Side-chain swaps in a minibinder against uracil-DNA glycosylase

The target was uracil-DNA glycosylase from an unclassified Polynucleobacter, possibly a single domain of the protein. Enzymes of this family remove uracil from DNA.

Target sequence: MAIFSAADIPADWRQLLGDFIESREWQNLQKNVQALIENGDASICPKPENFFKALSLTPLSKVKVVILGQDPYHSPGLAQGLAFSIPSSIPTNSRQFPSSLRNISKALAIEGFGSLTNGDLHHWAEQGVLLLNTALSVKLGEAGSHVNLGWRPLIDRLILDLAQSKPNLVWMLWGGHAQSKLSLIESGEHQLVLQS

Starting sequence of the 82-residue binder: DKKNAREGKDAVILAIALHAQMYREREKKKKKKGGKKKKKDIVLKITIPDEDKVEKFEVKADDKEMAKKLKKFLKNLGIKVQ

Co-folded model of the target and the binder:
């Protein structure tokens, strides 16, 4: 089990965040997450070492598309630290295969890109798609349980700094919670926002 | 590097196509409840040059405002749109 600290954020993204990692908001998040790990870390999704996996797989310099999710999958074994992505070992016809991924797979097929062969989206992340949840943890079996843990100030600052530092990004906002980030995104130049 | 630039453009095109399809599915669901017929679609023709061939995509825009945003955005990336 790793101790939760700013060093867990990949260096390029940590540099983007600047003085946020010294803020009261960061200190509160770090304290809350540390307490959860110390008191019952086996029930946290994803595993703490994967909280920042989206940032690790999509370096700041390569971001071209941001897809915002809400919180990680709370079912056992699904969350890997990438919004919407599940392990490749889960068959597409399994009850565990999320309806959101089925809808994505259907849309890809209709548009001529072919259906998803599995739910693991790490290759999207490696090609510049930042698969970012707005809360990076959830209690096992309890959807939305960590929305007030302190992730929002971190993710809001990340969105703001990203939008202001890199022009010409595509932002995919699915659902009302993601749409609340619109003003942060529009503070940057030449951002394309795609809302559903 | 041309390979890296093409991979970034593919991610953008994928995102735009995915959005267009998801938007169309939501509009079909709403229209089944309302029954009102839709006016003519606004279609953007996107051309991606490749070493061996030119790839073309057609994407339906949500409305005229979105079509303008897509054209401006893709033009800024050096992607031809008609």
């Amino acid at each position: 089990m790793a101790i939760f600290s700013a060093a867990d954020i990949p260096a390029d993204w940590r540099q983007l965040l600047g003085d946020f990692i010294e803020s009261r908001e960061w200190q509160n998040l770090q304290k809350n997450v540390q307490a959860l790990i110390e008191n019952g870390d086996a029930s946290i999704c994803p595993k703490p070492e994967n909280f920042f996996k989206a940032l690790s797989l999509t370096p700041l310099s390569k971001v071209k598309v941001v897809i915002l999710g809400q919180d990680p999958y709370h079912s056992p074994g699904l969350a890997q630290g990438l919004a919407f992505s599940i392990p490749s070992s889960i068959p597409t016809n399994s009850r565990q295969f999320p309806s959101s991924l089925r809808n994505i797979s259907k849309a890809l097929a209709i548009e001529g890109f072919g259906s998803l062969t599995n739910g693991d989206l790490h290759h999207w992340a490696e090609q510049g798609v930042l698969l970012l949840n707005t809360a990076l943890s959830v209690k096992l079996g309890e959807a939305g349980s960590h929305v007030n843990l302190g992730w929002r100030p971190l993710i809001d600052r990340l969105i703001l700094d990203l939008a202001q530092s890199k022009p010409n990004l595509v932002w995919m906002l699915w659902g009302g919670h993601a749409q609340s980030k619109l003003s942060l995104i529009e503070s940057g130049e030449h951002q394309l926002v795609l809302q559903s | 590097d041309k390979k890296n630039a093409r991979e970034g453009k593919d991610a953008v095109i994928l995102a735009i196509a995915l959005h267009a399809q998801m938007y169309r599915e939501r509009e079909k669901k709403k229209k089944k409840k309302g029954g009102k017929k839709k006016k003519k679609d606004i279609v953007l023709k996107i051309t991606i040059p490749d070493e061996d061939k030119v790839e073309k995509f057609e994407v339906k825009a949500d409305d005229k405002e979105m079509a303008k945003k897509l054209k401006k955005f893709l033009k800024n990336l050096g992607i031809k749109v008609q």

The site on the target combined a helical stretch, including Ile104, Leu108 and Glu111, with strand residues such as Val170, Met172 and Leu192 and loop residues such as Phe113 and Trp174. The starting binder lay against it mainly through helix 1, with helix 2 near target Asn168 and Leu192. All structures and binding effects described here were predicted, and none was measured. Each design was made from the running best and compared with it.

The first design, I13K/E25K, ranked far worse than the start. No reliable binding arrangement was obtained, so its contacts could not be read. In binder helix 1, Ile13 had only grazed target Phe113, and Glu25 had lacked a stable partner. Placing a charge near an aromatic patch may have been costly, but the old contacts did little to explain so large a drop.

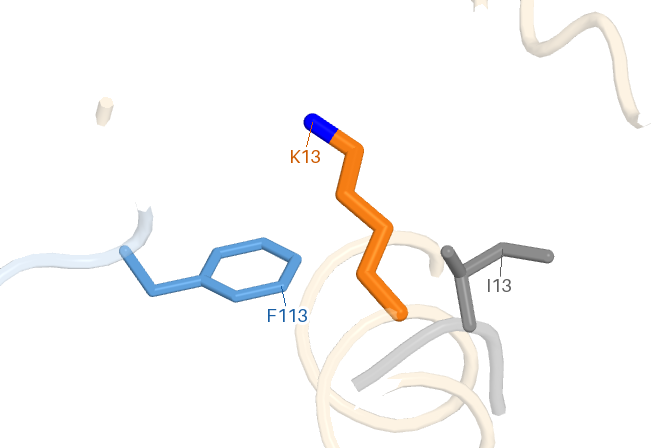
The I13K swap near target Phe113, with the old side chain gray, the new one orange and target residues blue, as in all close-ups. In every panel, a dashed line is a polar contact in that particular model; only those that persist from model to model count as bonds in the text.

I16P/L77R was a far poorer predicted binder, and its position on the target was uncertain. Binder Ile16 had rested against target Leu192, and Leu77 in helix 2 against target Asn168. Proline lacks a backbone amide hydrogen and probably disrupted helix 1, although the arginine could also have contributed.

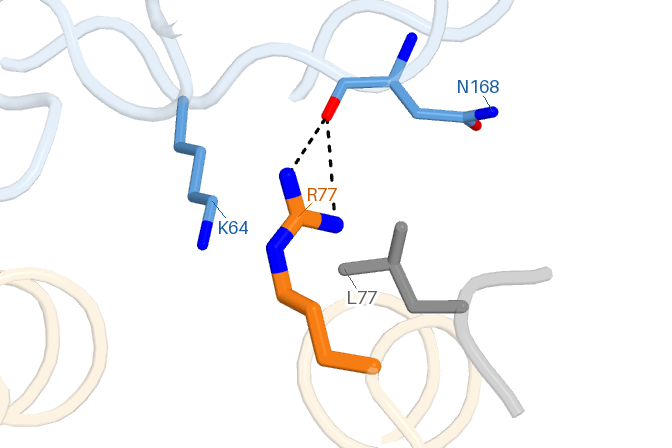
The L77R swap with target Lys64 and Asn168.

L14M/H19F/Q21R ranked far worse and gave no dependable model of the complex. All three positions lay in helix 1, where Leu14 had met target Leu108, Phe113 and Trp124, His19 had met Leu194 and Gln195, and Gln21 had met Ala107, Ile110 and Glu111. This design alone could not show which swap was responsible.

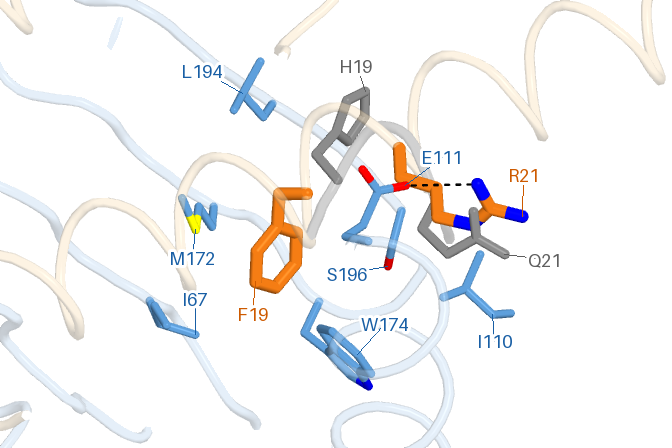
The H19F and Q21R swaps with target residues including Ile110, Glu111, Trp174 and Leu194.

M22E/E25W was expected to hurt binding greatly, and no convincing placement emerged. Met22 in binder helix 1 had lain against target Trp174. A carboxylate is costly to bury and may have suited that surface poorly, though the bulky tryptophan at the previously unengaged position 25 was another possible cause.

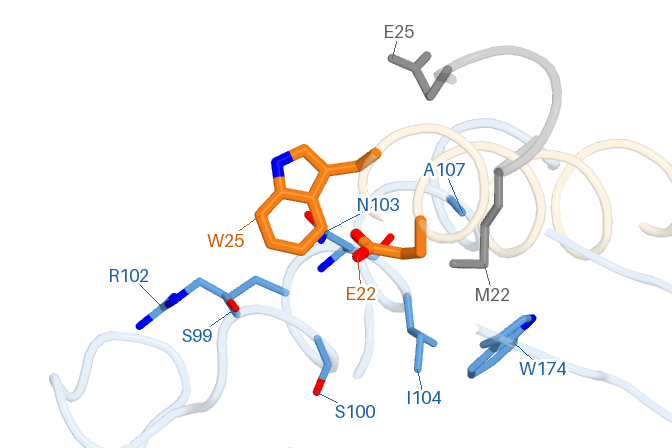
The M22E and E25W swaps, laid onto the earlier design's pose, with target residues including Asn103, Ile104 and Trp174.

The single swap K69I ranked far worse, leaving the starting sequence as the running best. Lys69 in binder helix 2 had only brushed target Leu192, and the variant could not be placed with confidence. That slight contact did not account for the result.

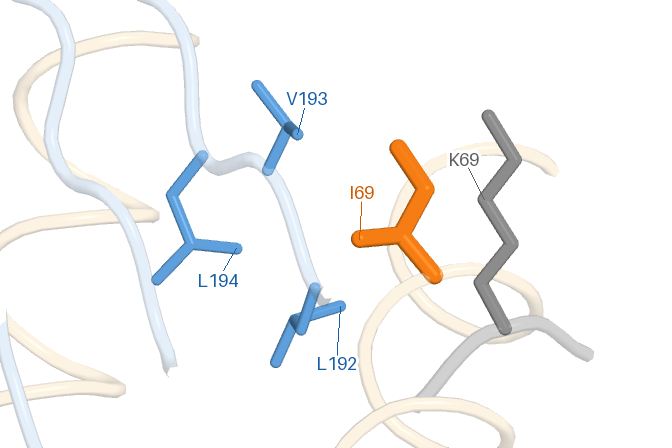
The K69I swap, laid onto the earlier design's pose, with target Leu192, Val193 and Leu194.

L14M alone gave a better predicted binder and became the running best. Met14 kept the contacts that leucine had made with target Leu108, Phe113 and Trp124, while binder Phe57 lost its contact with Phe113. No new partner explained the gain, but the flexible, unbranched methionine may have fitted this hydrophobic pocket more comfortably.

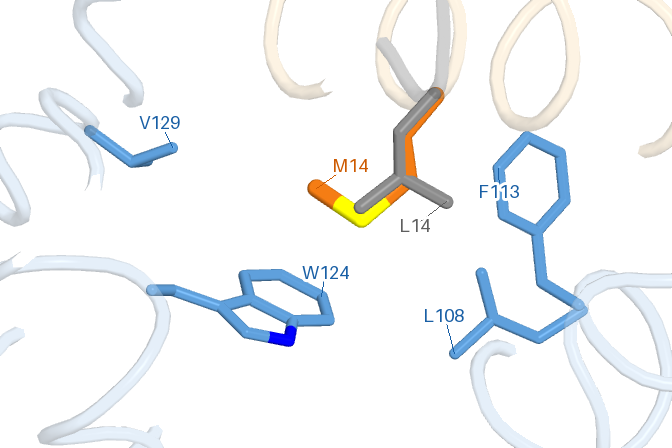
The L14M swap with target Leu108, Phe113, Trp124 and Val129.

L18M/F73I, made on the Met14 background, ranked far worse and yielded no trustworthy binding geometry. Leu18 in binder helix 1 had contacted target Ile104, Met172 and Trp174, and Phe73 in helix 2 had covered Asn168, Leu169, Val170 and Leu192. Both replacements were hydrophobic, which suggested that shape mattered at one or both positions. Isoleucine, for example, offers less surface than a phenyl ring.

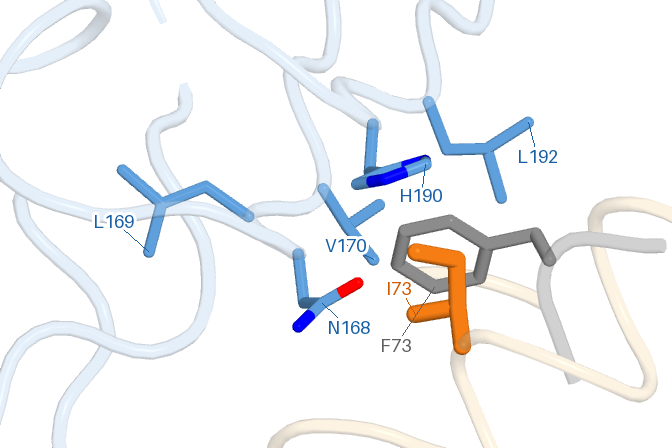
The F73I swap with target Asn168, Leu169, Val170, His190 and Leu192.

G8E left the ranking essentially unchanged and was not kept. Gly8 in binder helix 1 had been just within reach of target Lys64. The glutamate lay against that lysine but formed no salt bridge, so bringing opposite charges together offered no evident advantage here.

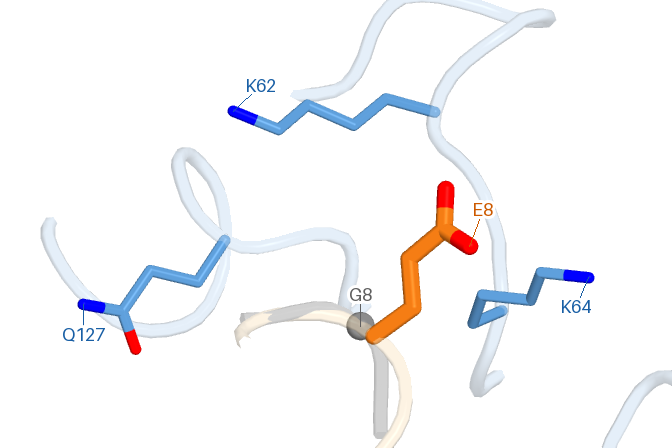
The G8E swap with target Lys62, Lys64 and Gln127.

N4E/Q21R was expected to help, and both swaps entered the running best. Binder Glu4 reached target Lys62, where asparagine had made no lasting contact. Arg21 retained glutamine's contacts with target Ala107, Ile110 and Glu111 and added a salt bridge to Glu111, while binder Ala17 gained contact with Phe113. Both swaps complemented nearby target charges, and their contributions could not be separated. With L14M and Q21R now both accommodated, H19F became the likeliest cause of the earlier L14M/H19F/Q21R result.

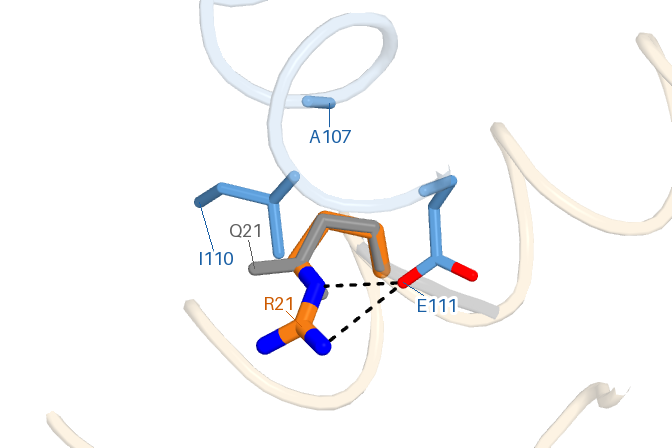
The Q21R swap with target Ala107, Ile110 and Glu111.

L70I ranked about level with the running best and was not carried forward. Isoleucine at this helix 2 position contacted target Leu192 as leucine had, although binder Met66 lost touch with target Leu194. The position appeared to accept either branching pattern.

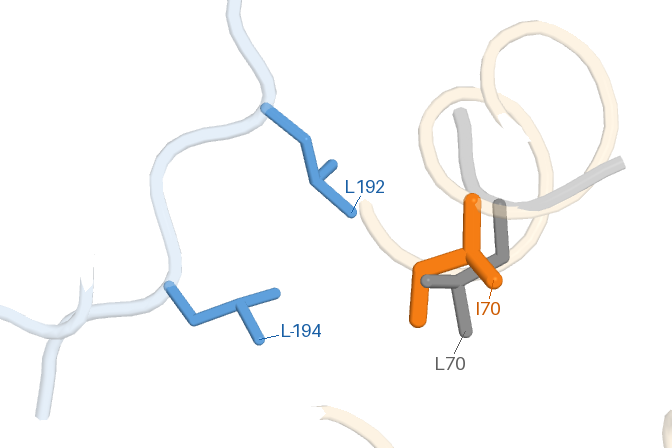
The L70I swap with target Leu192 and Leu194.

A17R/Y23K/N76R was a better predicted binder and became the running best. In helix 1, Arg17 preserved alanine's contacts with target Glu111 and Phe113, and added a salt bridge to Glu111 and a hydrogen bond to its backbone. Lys23 only skimmed target Gln195, where tyrosine had had no regular partner. In helix 2, Arg76 turned asparagine's marginal approach to target Asn168 and His190 into firm contact, with a hydrogen bond to His190.

Elsewhere, binder His19 gained a hydrogen bond to the backbone of target Gln195 and contact with Ser196, and binder Met22 reached Ile104. Binder Leu18 and Met66 lost target Met172 and Leu194, respectively. The new polar bonds plausibly explained the gain, but no swap was tested alone.

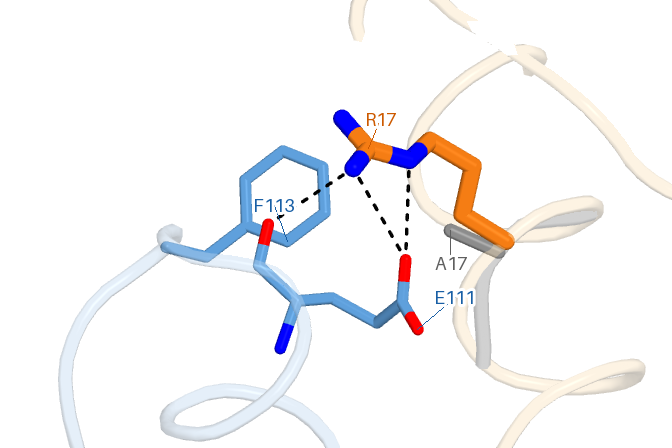
The A17R swap with target Glu111 and Phe113.

V12I/M14I/M66E ranked worse. Binder Ile12 kept valine's contact with target Val170 and added Lys64, but Ile14 held only Phe113, giving up Leu108 and Trp124. Glu66 in helix 2 lost methionine's faint contact with target Val193. The salt bridge between binder Glu7 and target Lys62 also disappeared, as did the contact between binder Arg76 and target Asn168. Poorer filling of the pocket by the shorter, beta-branched isoleucine at position 14 was a plausible cause, though not an isolated one.

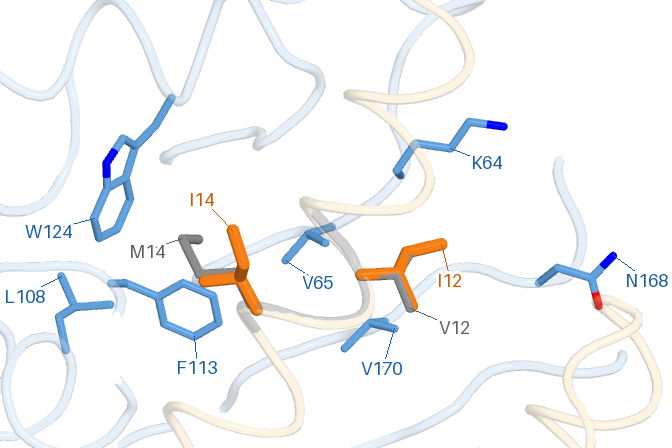
The V12I and M14I swaps with target residues including Lys64, Leu108, Phe113, Trp124 and Val170.

L18F on its own was a far poorer predicted binder. Like leucine, the phenylalanine contacted target Ile104 and Leu108, but it exchanged Trp174 for Ala107 and Met172. Binder Glu7 lost its salt bridge to target Lys62, Arg17 its packing against Glu111, and Arg76 its contact with Asn168. These scattered losses suggested that the rigid ring fitted poorly and shifted the binder on the target.

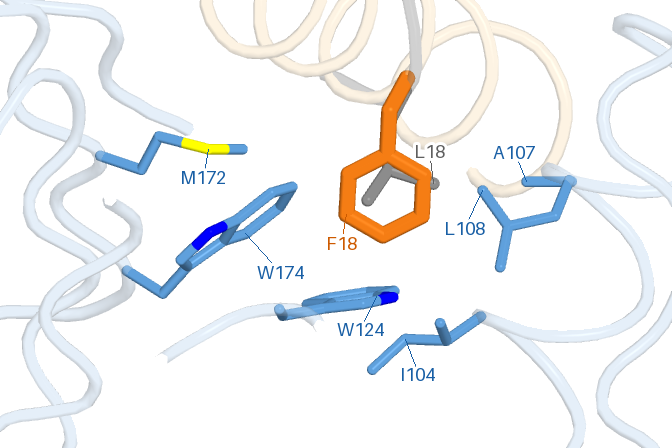
The L18F swap with target Ile104, Ala107, Leu108, Trp124, Met172 and Trp174.

E7N/M14K/E25F was expected to hurt. In binder helix 1, Asn7 kept neither glutamate's salt bridge to target Lys62 nor its contact with Gln127. Lys14 retained only Phe113 of methionine's partners, consistent with a charged group being ill suited to a hydrophobic pocket. Phe25 spread over target Lys106, Ala107 and Ile110, where glutamate had scarcely reached Ile110, but any benefit apparently did not offset the losses.

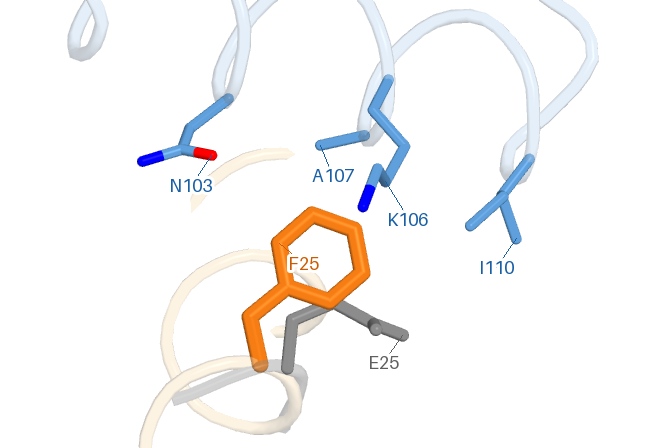
The E25F swap with target Asn103, Lys106, Ala107 and Ile110.

G8L/A11K/M14I ranked far worse. Binder Gly8 had lightly touched target Lys64 and Gln127, and Ala11 had sat loosely by Val65, Gln127 and Val129. Leu8 now contacted Lys64, Lys11 contacted Lys64 and Gln127, and Ile14 again kept only Phe113. Binder Leu18 gained target Ala107, and Phe73 gained His190 and Gln191, but Glu4 and Glu7 both lost Lys62. Added bulk and a positive charge near the target lysines may have displaced this end of helix 1, compounding the poorer fit at position 14.

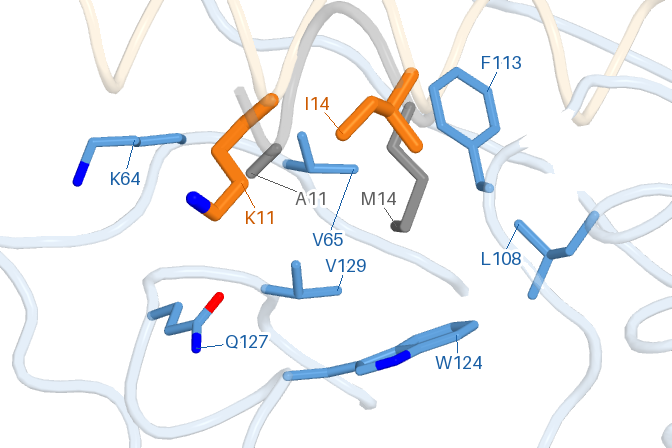
The A11K and M14I swaps with target residues including Lys64, Leu108, Phe113, Trp124 and Gln127.

The overall best design carried N4E/L14M/A17R/Q21R/Y23K/N76R. It ranked far better than the start, and its interface was predicted with confidence.

Final sequence: DKKEAREGKDAVIMAIRLHARMKREREKKKKKKGGKKKKKDIVLKITIPDEDKVEKFEVKADDKEMAKKLKKFLKRLGIKVQ

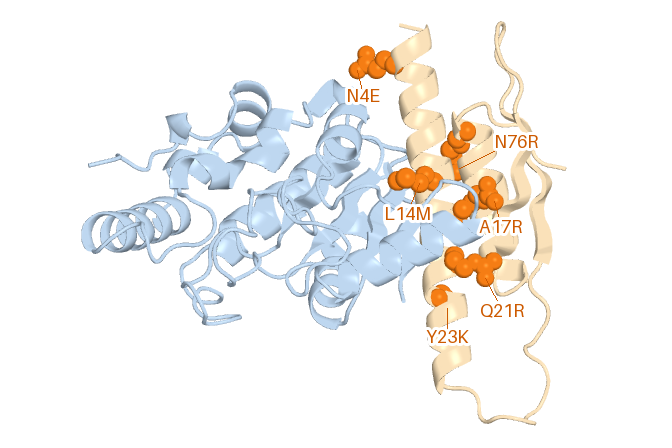
The final complex, with the target pale blue, the binder pale orange and the side chains that differ from the start shown as orange spheres.

The predictions favored a closely fitted hydrophobic face on binder helix 1, with methionine at position 14 against target Leu108, Phe113 and Trp124, and leucine at 18 against Ile104, Leu108 and Trp174. Binder Val12, Ala15, Ile16 and Met22 extended this face, while Phe73 and either leucine or isoleucine at 70 covered the region around target Leu192. Around this core, the favored design placed glutamates at 4 and 7 beside target Lys62, arginines at 17 and 21 beside Glu111, Arg76 beside His190, and His19 and Arg26 against the backbone of Gln195 and Ser196. The clearest swaps to avoid were L18F and K69I, each of which ranked far worse alone. On evidence from combined swaps only, the predictions also disfavored isoleucine or lysine at 14, proline at 16, phenylalanine at 19, lysine at 11 or 13, glutamate at 22 and isoleucine at 73.